# Side-chain swaps in a minibinder against a PRC-barrel protein

The target is a PRC-barrel domain-containing protein from Chitinophaga, and the sequence used may be one domain of it.

Target sequence: MSITETNRLEELSGSNFEIVDGQPDIRHWEVEDLQGHKLGKIDDLLFNPASRRVRYLVINLKGNRLGLTERKVLFPIGVAILHEKNDTVLLPEVTTIQISTLPFYEKGVIVTPETEQDIRNVFVSPDNHLSDGDFYNHDQFNQERFYGPRYPRDNRL

The site spans target strands carrying Phe17 to Ile19, Arg52 to Val54 and Ile81 to His83, along with nearby loops and helices. The binder has 65 residues, and its starting version is the first lead.

Starting sequence: SFSYDDARKGKPVIRRRGDIEYYYVPIPGTNRVILKTYNKKTKEWKEYEYIIPDLKFKLKGEPNQ

Co-folded model of the target and the binder:
């Protein structure tokens, strides 16, 4: 077991990897909120080569209808759901305030633990607080939440 | 048929934005989630089915089975 690989992330585009057969390659899919506001498009996926699982969406905010700066940002995979029939990625709980506070991403930049902490802090702020203690309490970086059965979790982050 | 009571059976995530309540109800044993919305002004329920993005990767040329 290698502990030193826990934060190493790689871009899917240009790598020796591909998405497994039978799963959608969501690059270039439209990104929307639940109100139908266009946020941009999926530019790339960041994944952990050791686990072979997705960690972040690279979203290009070009063409957004919310007045956001047209740069690339990272969204944790756990804030997204897929509308398979329309080839659309939905960010149902994301606010304009959250998006505007995300650090900008550039292709080829190494994602540091500090950057990941900054991103995590955006999504556990008071503006992202759930109104009731409920079943969807999850850590956005909790791999078990995305790759296993859903369980009630304490949302203290 | 679905109702507010059905949404509660799965311990859904509840989010409010204006007049709309959002309930995320996981489908046990799958990678799918039902989003139910309730509009408090119109008293109308809507239901949508989505996929949780459990994306996996393999080396090019490698079998995934």
């Amino acid at each position: 077991m290698s502990i030193t690989e826990t934060n190493r992330l790689e871009e899917l585009s240009g790598s020796n990897f591909e998405i497994v057969d039978g799963q959608p390659d969501i690059r270039h899919w439209e990104v929307e909120d639940l109100q139908g506001h266009k946020l941009g498009k999926i530019d790339d996926l960041l994944f952990n080569p050791a686990s072979r699982r997705v960690r972040y969406l690279v979203i290009n905010l070009k063409g957004n209808r919310l007045g956001l700066t047209e740069r690339k940002v990272l969204f944790p995979i756990g804030v997204a759901i897929l509308h398979e029939k329309n080839d659309t990625v939905l960010l149902p709980e994301v606010t304009t305030i959250q998006i505007s506070t995300l650090p900008f991403y550039e292709k080829g930049v190494i994602v540091t633990p500090e950057t990941e902490q900054d991103i995590r802090n955006v999504f556990v702020s008071p503006d992202n607080h759930l109104s009731d203690g409920d079943f969807y309490n999850h850590d956005q970086f909790n791999q078990e939440r995305f790759y296993g059965p859903r369980y009630p979790r304490d949302n203290r982050l | 048929s679905f109702s507010y009571d059905d949404a509660r059976k799965g311990k859904p995530v509840i989010r409010r934005r204006g007049d709309i309540e959002y309930y995320y109800v996981p489908i046990p044993g799958t990678n799918r989630v039902i989003l139910k919305t309730y509009n408090k002004k119109t008293k109308e329920w809507k239901e949508y089915e989505y996929i949780i993005p459990d994306l996996k990767f393999k080396l090019k040329g490698e079998p995934n089975q």

All structures and changes in binding described here are computed, not measured.

## Round 1: Lys58Tyr

Were the binder to take on Lys58Tyr, the predicted result would be a loss of binding. Lys58, in the binder's fifth strand, pairs backbones with target Glu18, forms a salt bridge to it and rests against target Val20. The variant cannot be placed with confidence, but losing the charge pair is a plausible cause. Lysine stays.

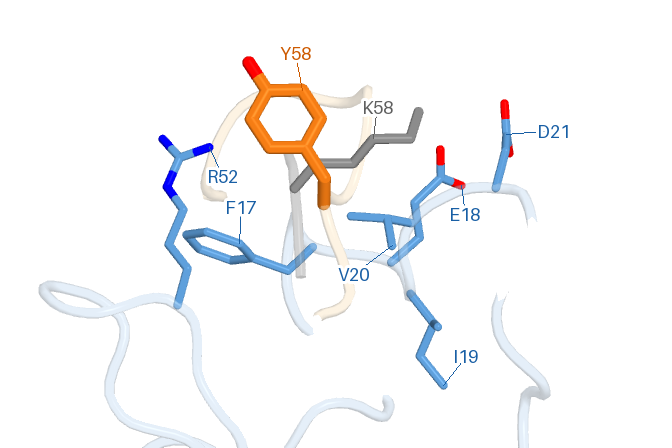
Lys58Tyr is laid onto the earlier pose, with the old side chain gray, the new one orange and target residues, including Glu18 and Val20, blue. The close-ups each come from a single predicted structure, whose polar contacts are dashed; the text follows the consensus of the predictions, so the two can differ.

## Round 2: Asp54Tyr, Phe57Tyr and Lys58Val

With Asp54Tyr, Phe57Tyr and Lys58Val, the binder is expected to hold the target more loosely. In the current lead, Asp54 and Lys58 form salt bridges to target Arg53 and Glu18, while Phe57 nestles among target Leu12, Phe17, Ile19, Leu45 and Phe47. Removing both charges may be costly, though no reliable pose emerges and no swap is isolated. All three are dropped.

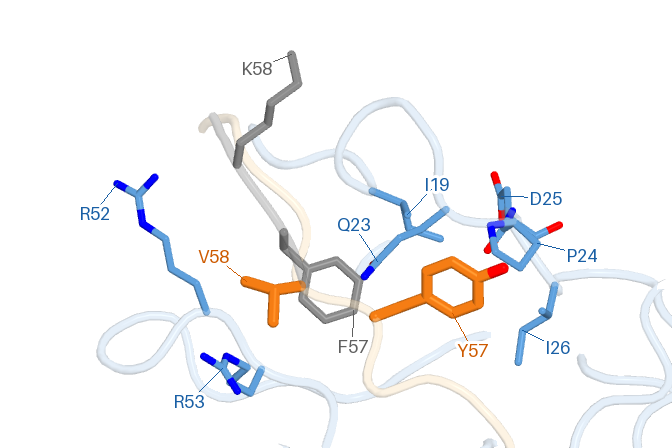
Phe57Tyr and Lys58Val are laid onto the earlier pose near target Ile19, Arg52 and Arg53.

## Round 3: Tyr24Phe

Relative to the current lead, Tyr24Phe strengthens the predicted association. Tyrosine, in the second strand, lies against target Pro92 and Glu93, whereas phenylalanine meets target Leu34, Ile81 and Pro92. A ring without a hydroxyl probably suits this nonpolar patch better. The binder also shifts, bringing its Phe2 to target Glu93 and its Tyr4 to target Gly78 and Ala80. The swap is kept.

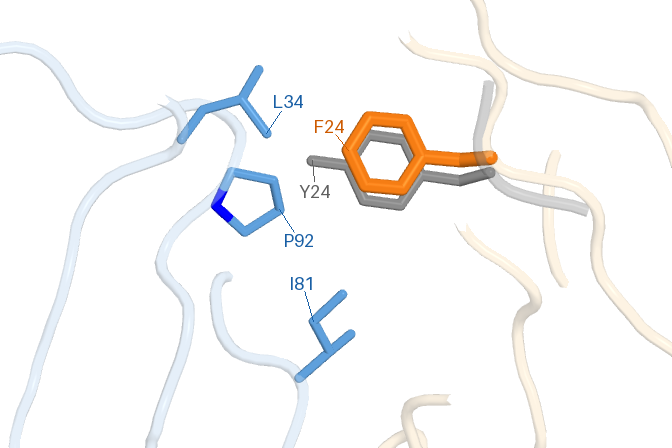
Tyr24Phe is shown in the new pose with target Leu34, Ile81 and Pro92.

## Round 4: Tyr48Asp

Adopting Tyr48Asp would improve modelled binding. Tyr48, in the fourth strand, has no lasting contact, but aspartate touches and hydrogen-bonds to target His83, which likely explains the gain. As the pose adjusts, the contacts just gained by binder Phe2 and Tyr4 disappear, and Tyr4 settles against target Phe146. Asp48 joins Phe24 in the current lead.

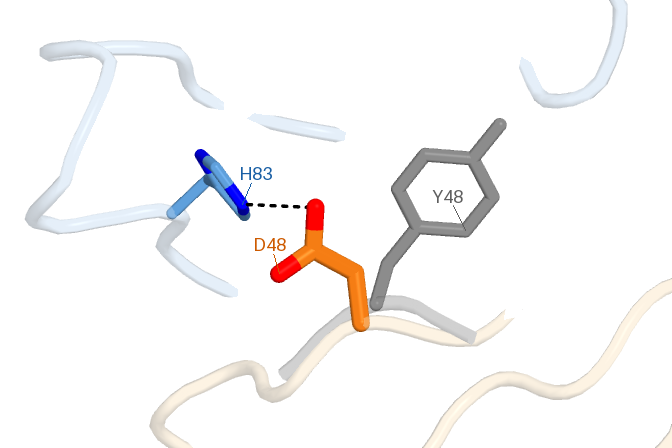
Tyr48Asp is shown in the new pose beside target His83.

## Round 5: Tyr4Met

With Tyr4Met, the binder is predicted to bind much like the current lead. The ring in the binder's first helix touches target Phe146, while methionine finds no stable partner in a shifted pose. That aromatic contact seems dispensable, but the swap is not kept.

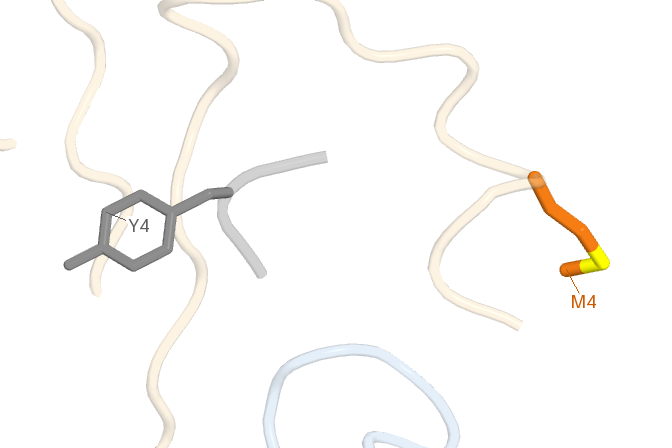
Tyr4Met is shown with no target residue close enough to draw.

## Round 6: Arg15Ile

Compared with the current lead, Arg15Ile leaves the computed association about the same. The first strand gives up a salt bridge to target Glu93, and isoleucine instead lies against target Leu34, Pro92 and Glu93. Added nonpolar contact may offset the lost charge pair. Arginine stays.

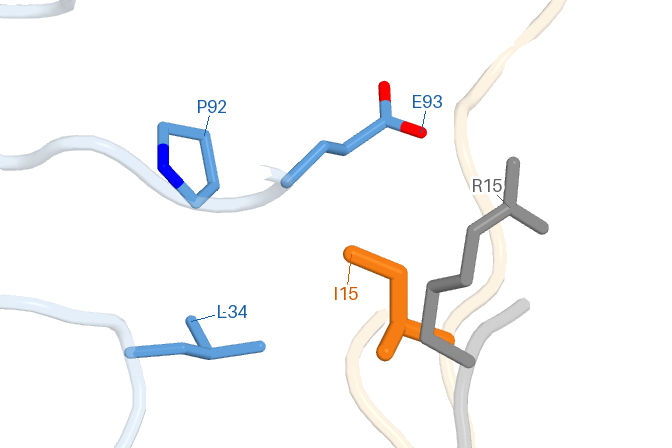
Arg15Ile appears with target Leu34, Pro92 and Glu93.

## Round 7: Pro28Asp, Lys56Arg and Phe57Gln

Were the binder to carry Pro28Asp, Lys56Arg and Phe57Gln, predicted binding would hardly change. Loop position 28 loses only a glancing contact, and Arg56 repeats lysine's interactions. Gln57 loses several hydrophobic neighbors but still meets target Phe17 and Phe47 and adds a hydrogen bond to the backbone of target Arg53. Along with binder Leu55 reaching target Ile77, this may compensate. The current lead stands.

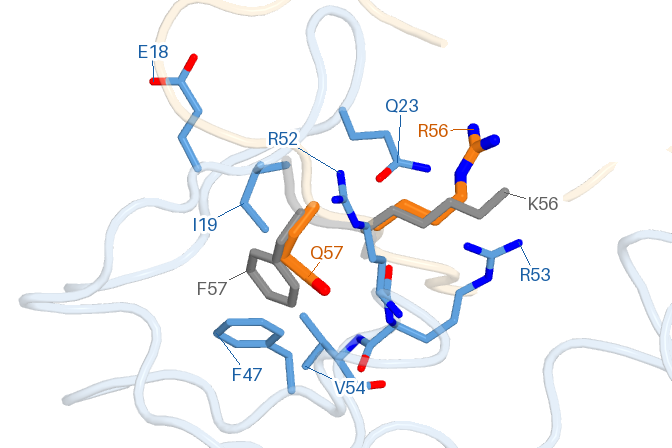
Phe57Gln and Lys56Arg appear near target Glu18, Phe47, Arg52 and Arg53.

## Round 8: Tyr4Phe

As for Tyr4Phe, its expected binding roughly matches the current lead's. Although the ring survives, the binder moves and position 4 no longer holds against target Phe146, again suggesting that this contact contributes little. Tyrosine stays.

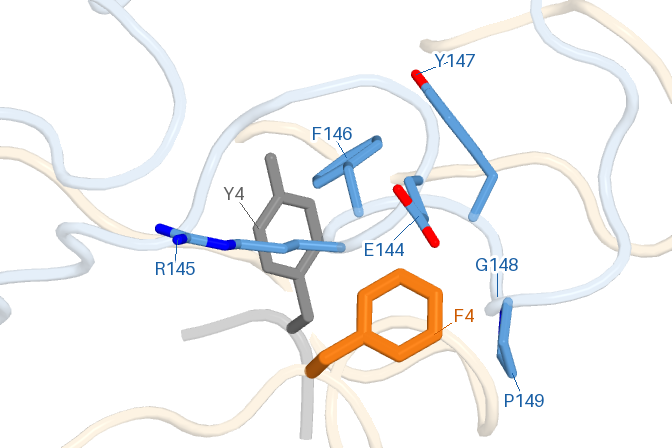
Tyr4Phe is shown in the new pose near target Arg145, Phe146 and Tyr147.

## Round 9: Gly29His, Asn31Thr and Ile51Val

Against the current lead, Gly29His, Asn31Thr and Ile51Val make little difference to the modelled association. In a binder loop, His29 gains contact with target Tyr151, and Thr31, like asparagine, only grazes the target. Val51 preserves the backbone hydrogen bond with target Leu82 and the contact with target Glu84, as one β-branched residue often can for another. None is retained.

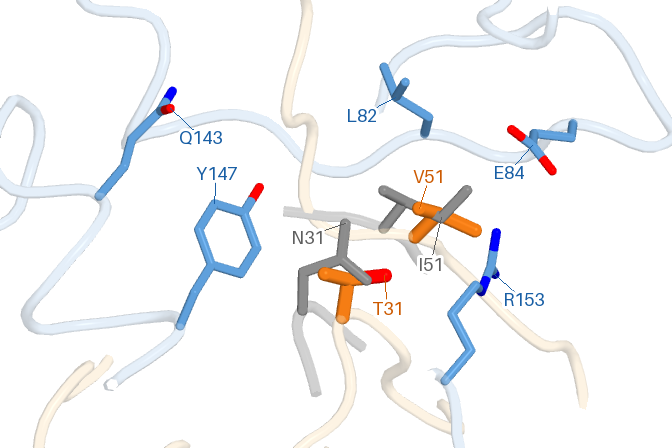
Ile51Val and Asn31Thr appear with target Leu82, Glu84, Tyr147 and Arg153.

## Round 10: Pro26Ala, Arg32Lys and Leu59Met

Taking on Pro26Ala, Arg32Lys and Leu59Met would leave computed binding essentially unchanged. Position 26 loses target Phe146, position 32 loses a faint touch on target Tyr147, and Met59 keeps target Phe17 but not Asn16. These contacts may be minor, or balanced by new ones from binder Phe2 and Ile51. The swaps are set aside.

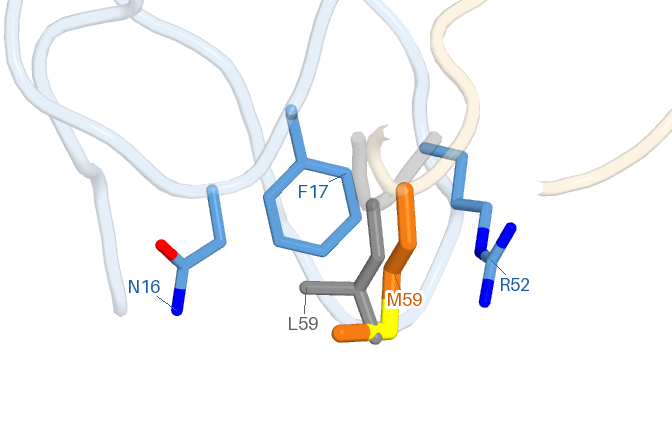
Leu59Met appears with target Asn16, Phe17 and Arg52.

## Round 11: Val33Arg

With Val33Arg, the binder is predicted to hold the target far more loosely. Valine, in the third strand, only brushes target Tyr147, and arginine makes no persistent contact, so the contacts do not explain so large a loss. A long, charged side chain may disturb the binder's own packing. Valine stays.

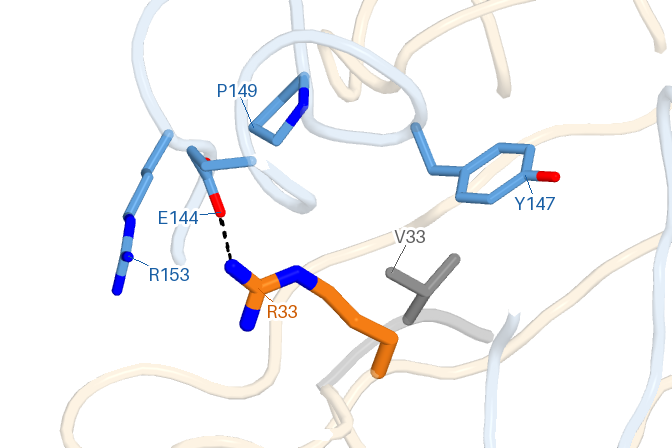
Val33Arg appears near target Glu144, Tyr147, Pro149 and Arg153.

## Round 12: Lys36Ile, Ile51Val and Phe57Asn

Relative to the current lead, Lys36Ile, Ile51Val and Phe57Asn greatly weaken the predicted association. Position 36 has no firm contact before or after, and Val51 behaves like isoleucine. Asn57, however, leaves the hydrophobic pocket and loses the backbone bond to target Arg52, while binder Asp54 lets go of target Gln23 and Arg53. Short, polar asparagine is the likeliest cause, though it is not tested alone. The set is dropped.

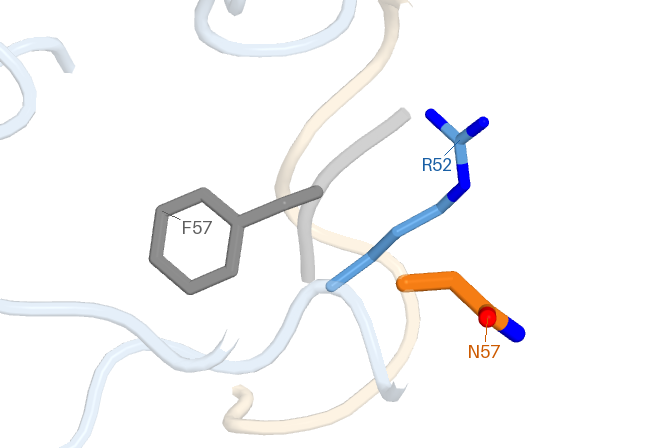
Phe57Asn is shown in the new pose beside target Arg52.

## Round 13: Lys9Met

Were the binder given Lys9Met, its expected binding would stay about level. This helix position loses a hydrogen bond from its backbone to target Tyr151, while binder Lys58 gains a salt bridge to target Asp21 in the shifted pose. The effects may cancel, and the current lead stands.

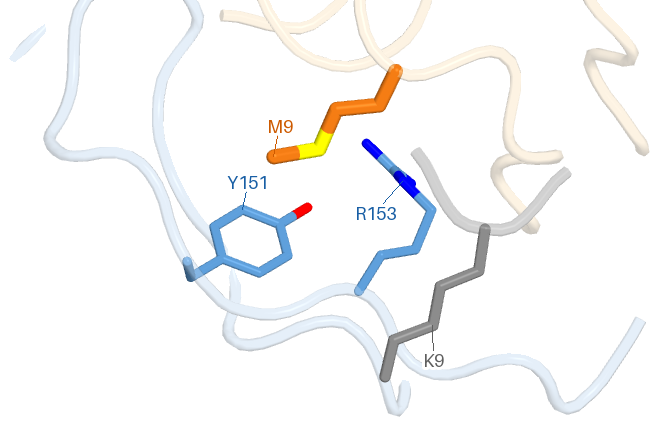
Lys9Met is shown in the new pose near target Tyr151 and Arg153.

## Round 14: Tyr4Arg, Lys9Leu and Asp54Ile

Carrying Tyr4Arg, Lys9Leu and Asp54Ile, the binder is modelled to bind about as well as the current lead. The helix swaps give up the contact with target Phe146 and the bond to target Tyr151. Ile54 loses the salt bridge to target Arg53, but keeps its backbone bond to target Gln23 and reaches target Gln143. That salt bridge therefore looks replaceable here. None is kept.

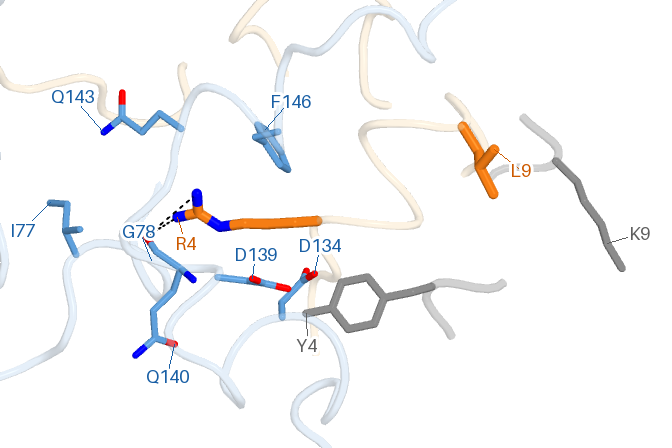
Tyr4Arg and Lys9Leu are shown in the new pose near target Ile77, Gly78, Gln143 and Phe146.

## Round 15: Lys56Ala, Phe57Tyr and Leu59Phe

Set against the current lead, Lys56Ala, Phe57Tyr and Leu59Phe scarcely alter the computed association. Ala56 keeps its backbone bonds and removes a positive charge close to target Arg53. Tyr57 loses the pocket's aliphatic residues but stays on target Phe17 and Phe47 and bonds to the backbone of target Asn48. Phe59 retains target Phe17. Gains and losses may balance, and the set is not adopted.

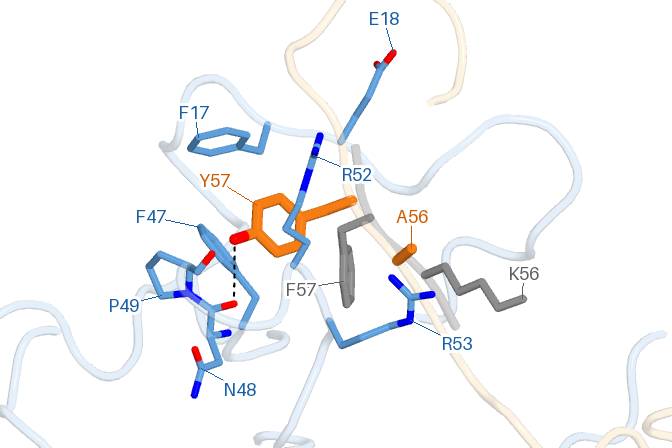
Phe57Tyr and Lys56Ala appear with target Phe17, Phe47, Asn48 and Arg53.

## Round 16: Tyr4Thr, Arg15Ile and Arg16Ile

Were the binder to take on Tyr4Thr, Arg15Ile and Arg16Ile, predicted binding would improve. Position 4 leaves target Phe146 for target Gly78, whose backbone threonine binds through both its own backbone and its hydroxyl. Ile15 again trades a salt bridge for contact with target Leu34 and Pro92, while position 16 stays off the interface. In the new pose, binder Phe2 engages target Ile81, Pro92 and Glu93.

Since Arg15Ile alone makes little difference, a small Thr4 that lets the helix approach closely is a plausible explanation, but the credit belongs to the set. All three enter the current lead.

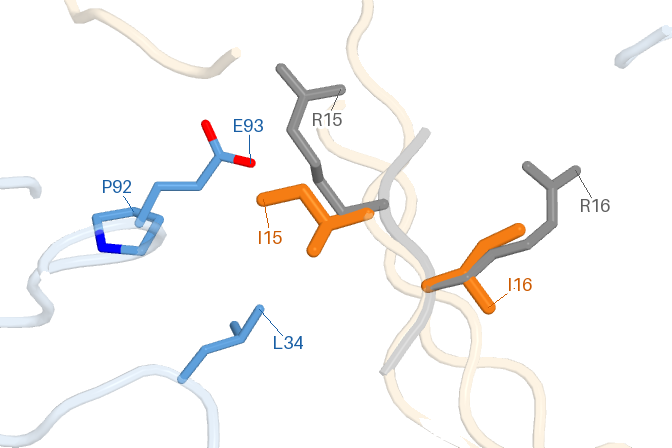
Arg15Ile and Arg16Ile are shown in the new pose with target Leu34, Pro92 and Glu93.

## Round 17: Ile27Tyr

With Ile27Tyr, the binder is expected to bind more loosely. The pose moves, but neither residue at this loop position touches the target consistently, so the contacts offer no explanation. Isoleucine stays.

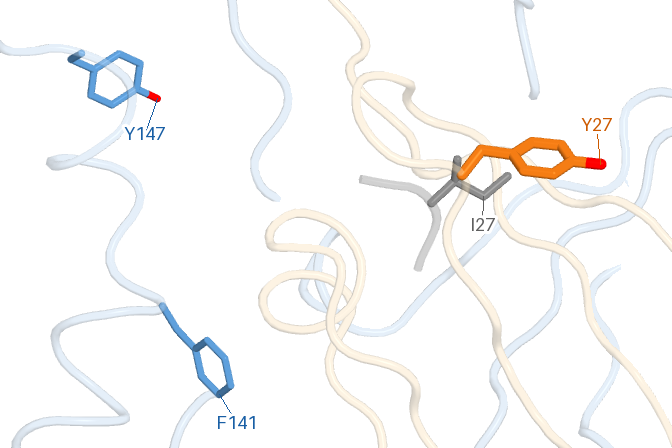
Ile27Tyr appears near target Phe141 and Tyr147.

## Round 18: Tyr38Asp, Pro53Asp and Lys56Ile

Relative to the current lead, Tyr38Asp, Pro53Asp and Lys56Ile sharply weaken the modelled association. Pro53, in the loop before the fifth strand, fits against target Ile77, Ala80, Ile81 and Leu82, whereas aspartate merely skims Ile77. Ile56 keeps lysine's backbone bonds and packing, and Asp38 gains only a faint touch on target Arg150. Placing a charge at proline's nonpolar patch probably does most of the harm, though no swap is isolated. The set is dropped.

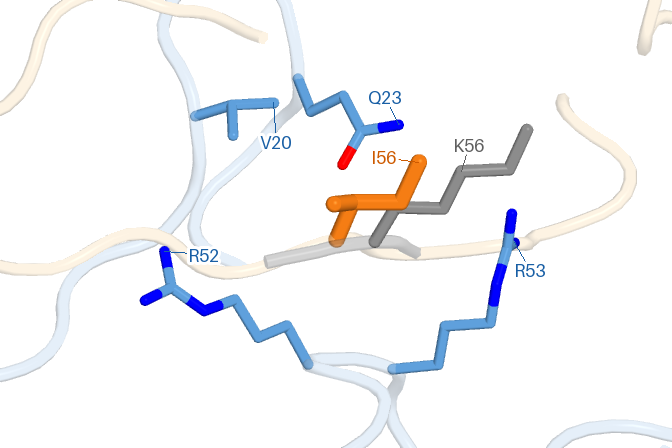
Lys56Ile appears with target Val20, Gln23, Arg52 and Arg53.

## The final design

The best design is the lead from round 16, carrying Tyr4Thr, Arg15Ile, Arg16Ile, Tyr24Phe and Tyr48Asp. It is predicted to bind far better than the start, with a confidently modelled interface.

Final sequence: SFSTDDARKGKPVIIIRGDIEYYFVPIPGTNRVILKTYNKKTKEWKEDEYIIPDLKFKLKGEPNQ

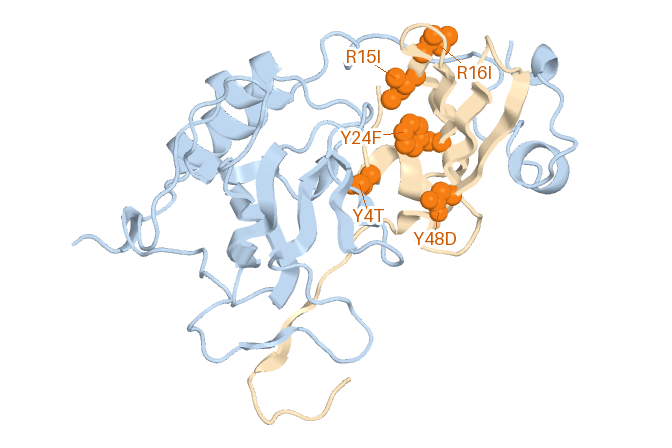
The final complex shows the target in pale blue and the binder in pale orange, with the changed side chains as orange spheres.

## What this target wants

The predictions favor a binder whose residues 55 to 60 pair backbones with the target around Asn16 to Val20 and Arg52 to Val54, while residue 51 pairs with target Leu82. Lysine is favored at binder position 58, opposite target Glu18. Binder position 57 appears to need enough reach to meet target Phe17 and Phe47. Phenylalanine fills that pocket most fully, though glutamine and tyrosine are tolerated in some combinations. Binder position 56 keeps its backbone bonds with varied side chains.

Elsewhere, the models prefer nonpolar binder residues on nonpolar surfaces: Pro53 by target Ile77 and Leu82, and Phe24 by target Ile81 and Pro92. They also favor Asp48 as a hydrogen-bond partner for target His83, and Thr4 at target Gly78 in company with binder Ile15 and Ile16.

The predictions argue against replacing binder Lys58, against arginine at 33 or tyrosine at 27 despite their lack of firm target contact, and, on evidence from combined swaps, against asparagine at 57 or aspartate at 53.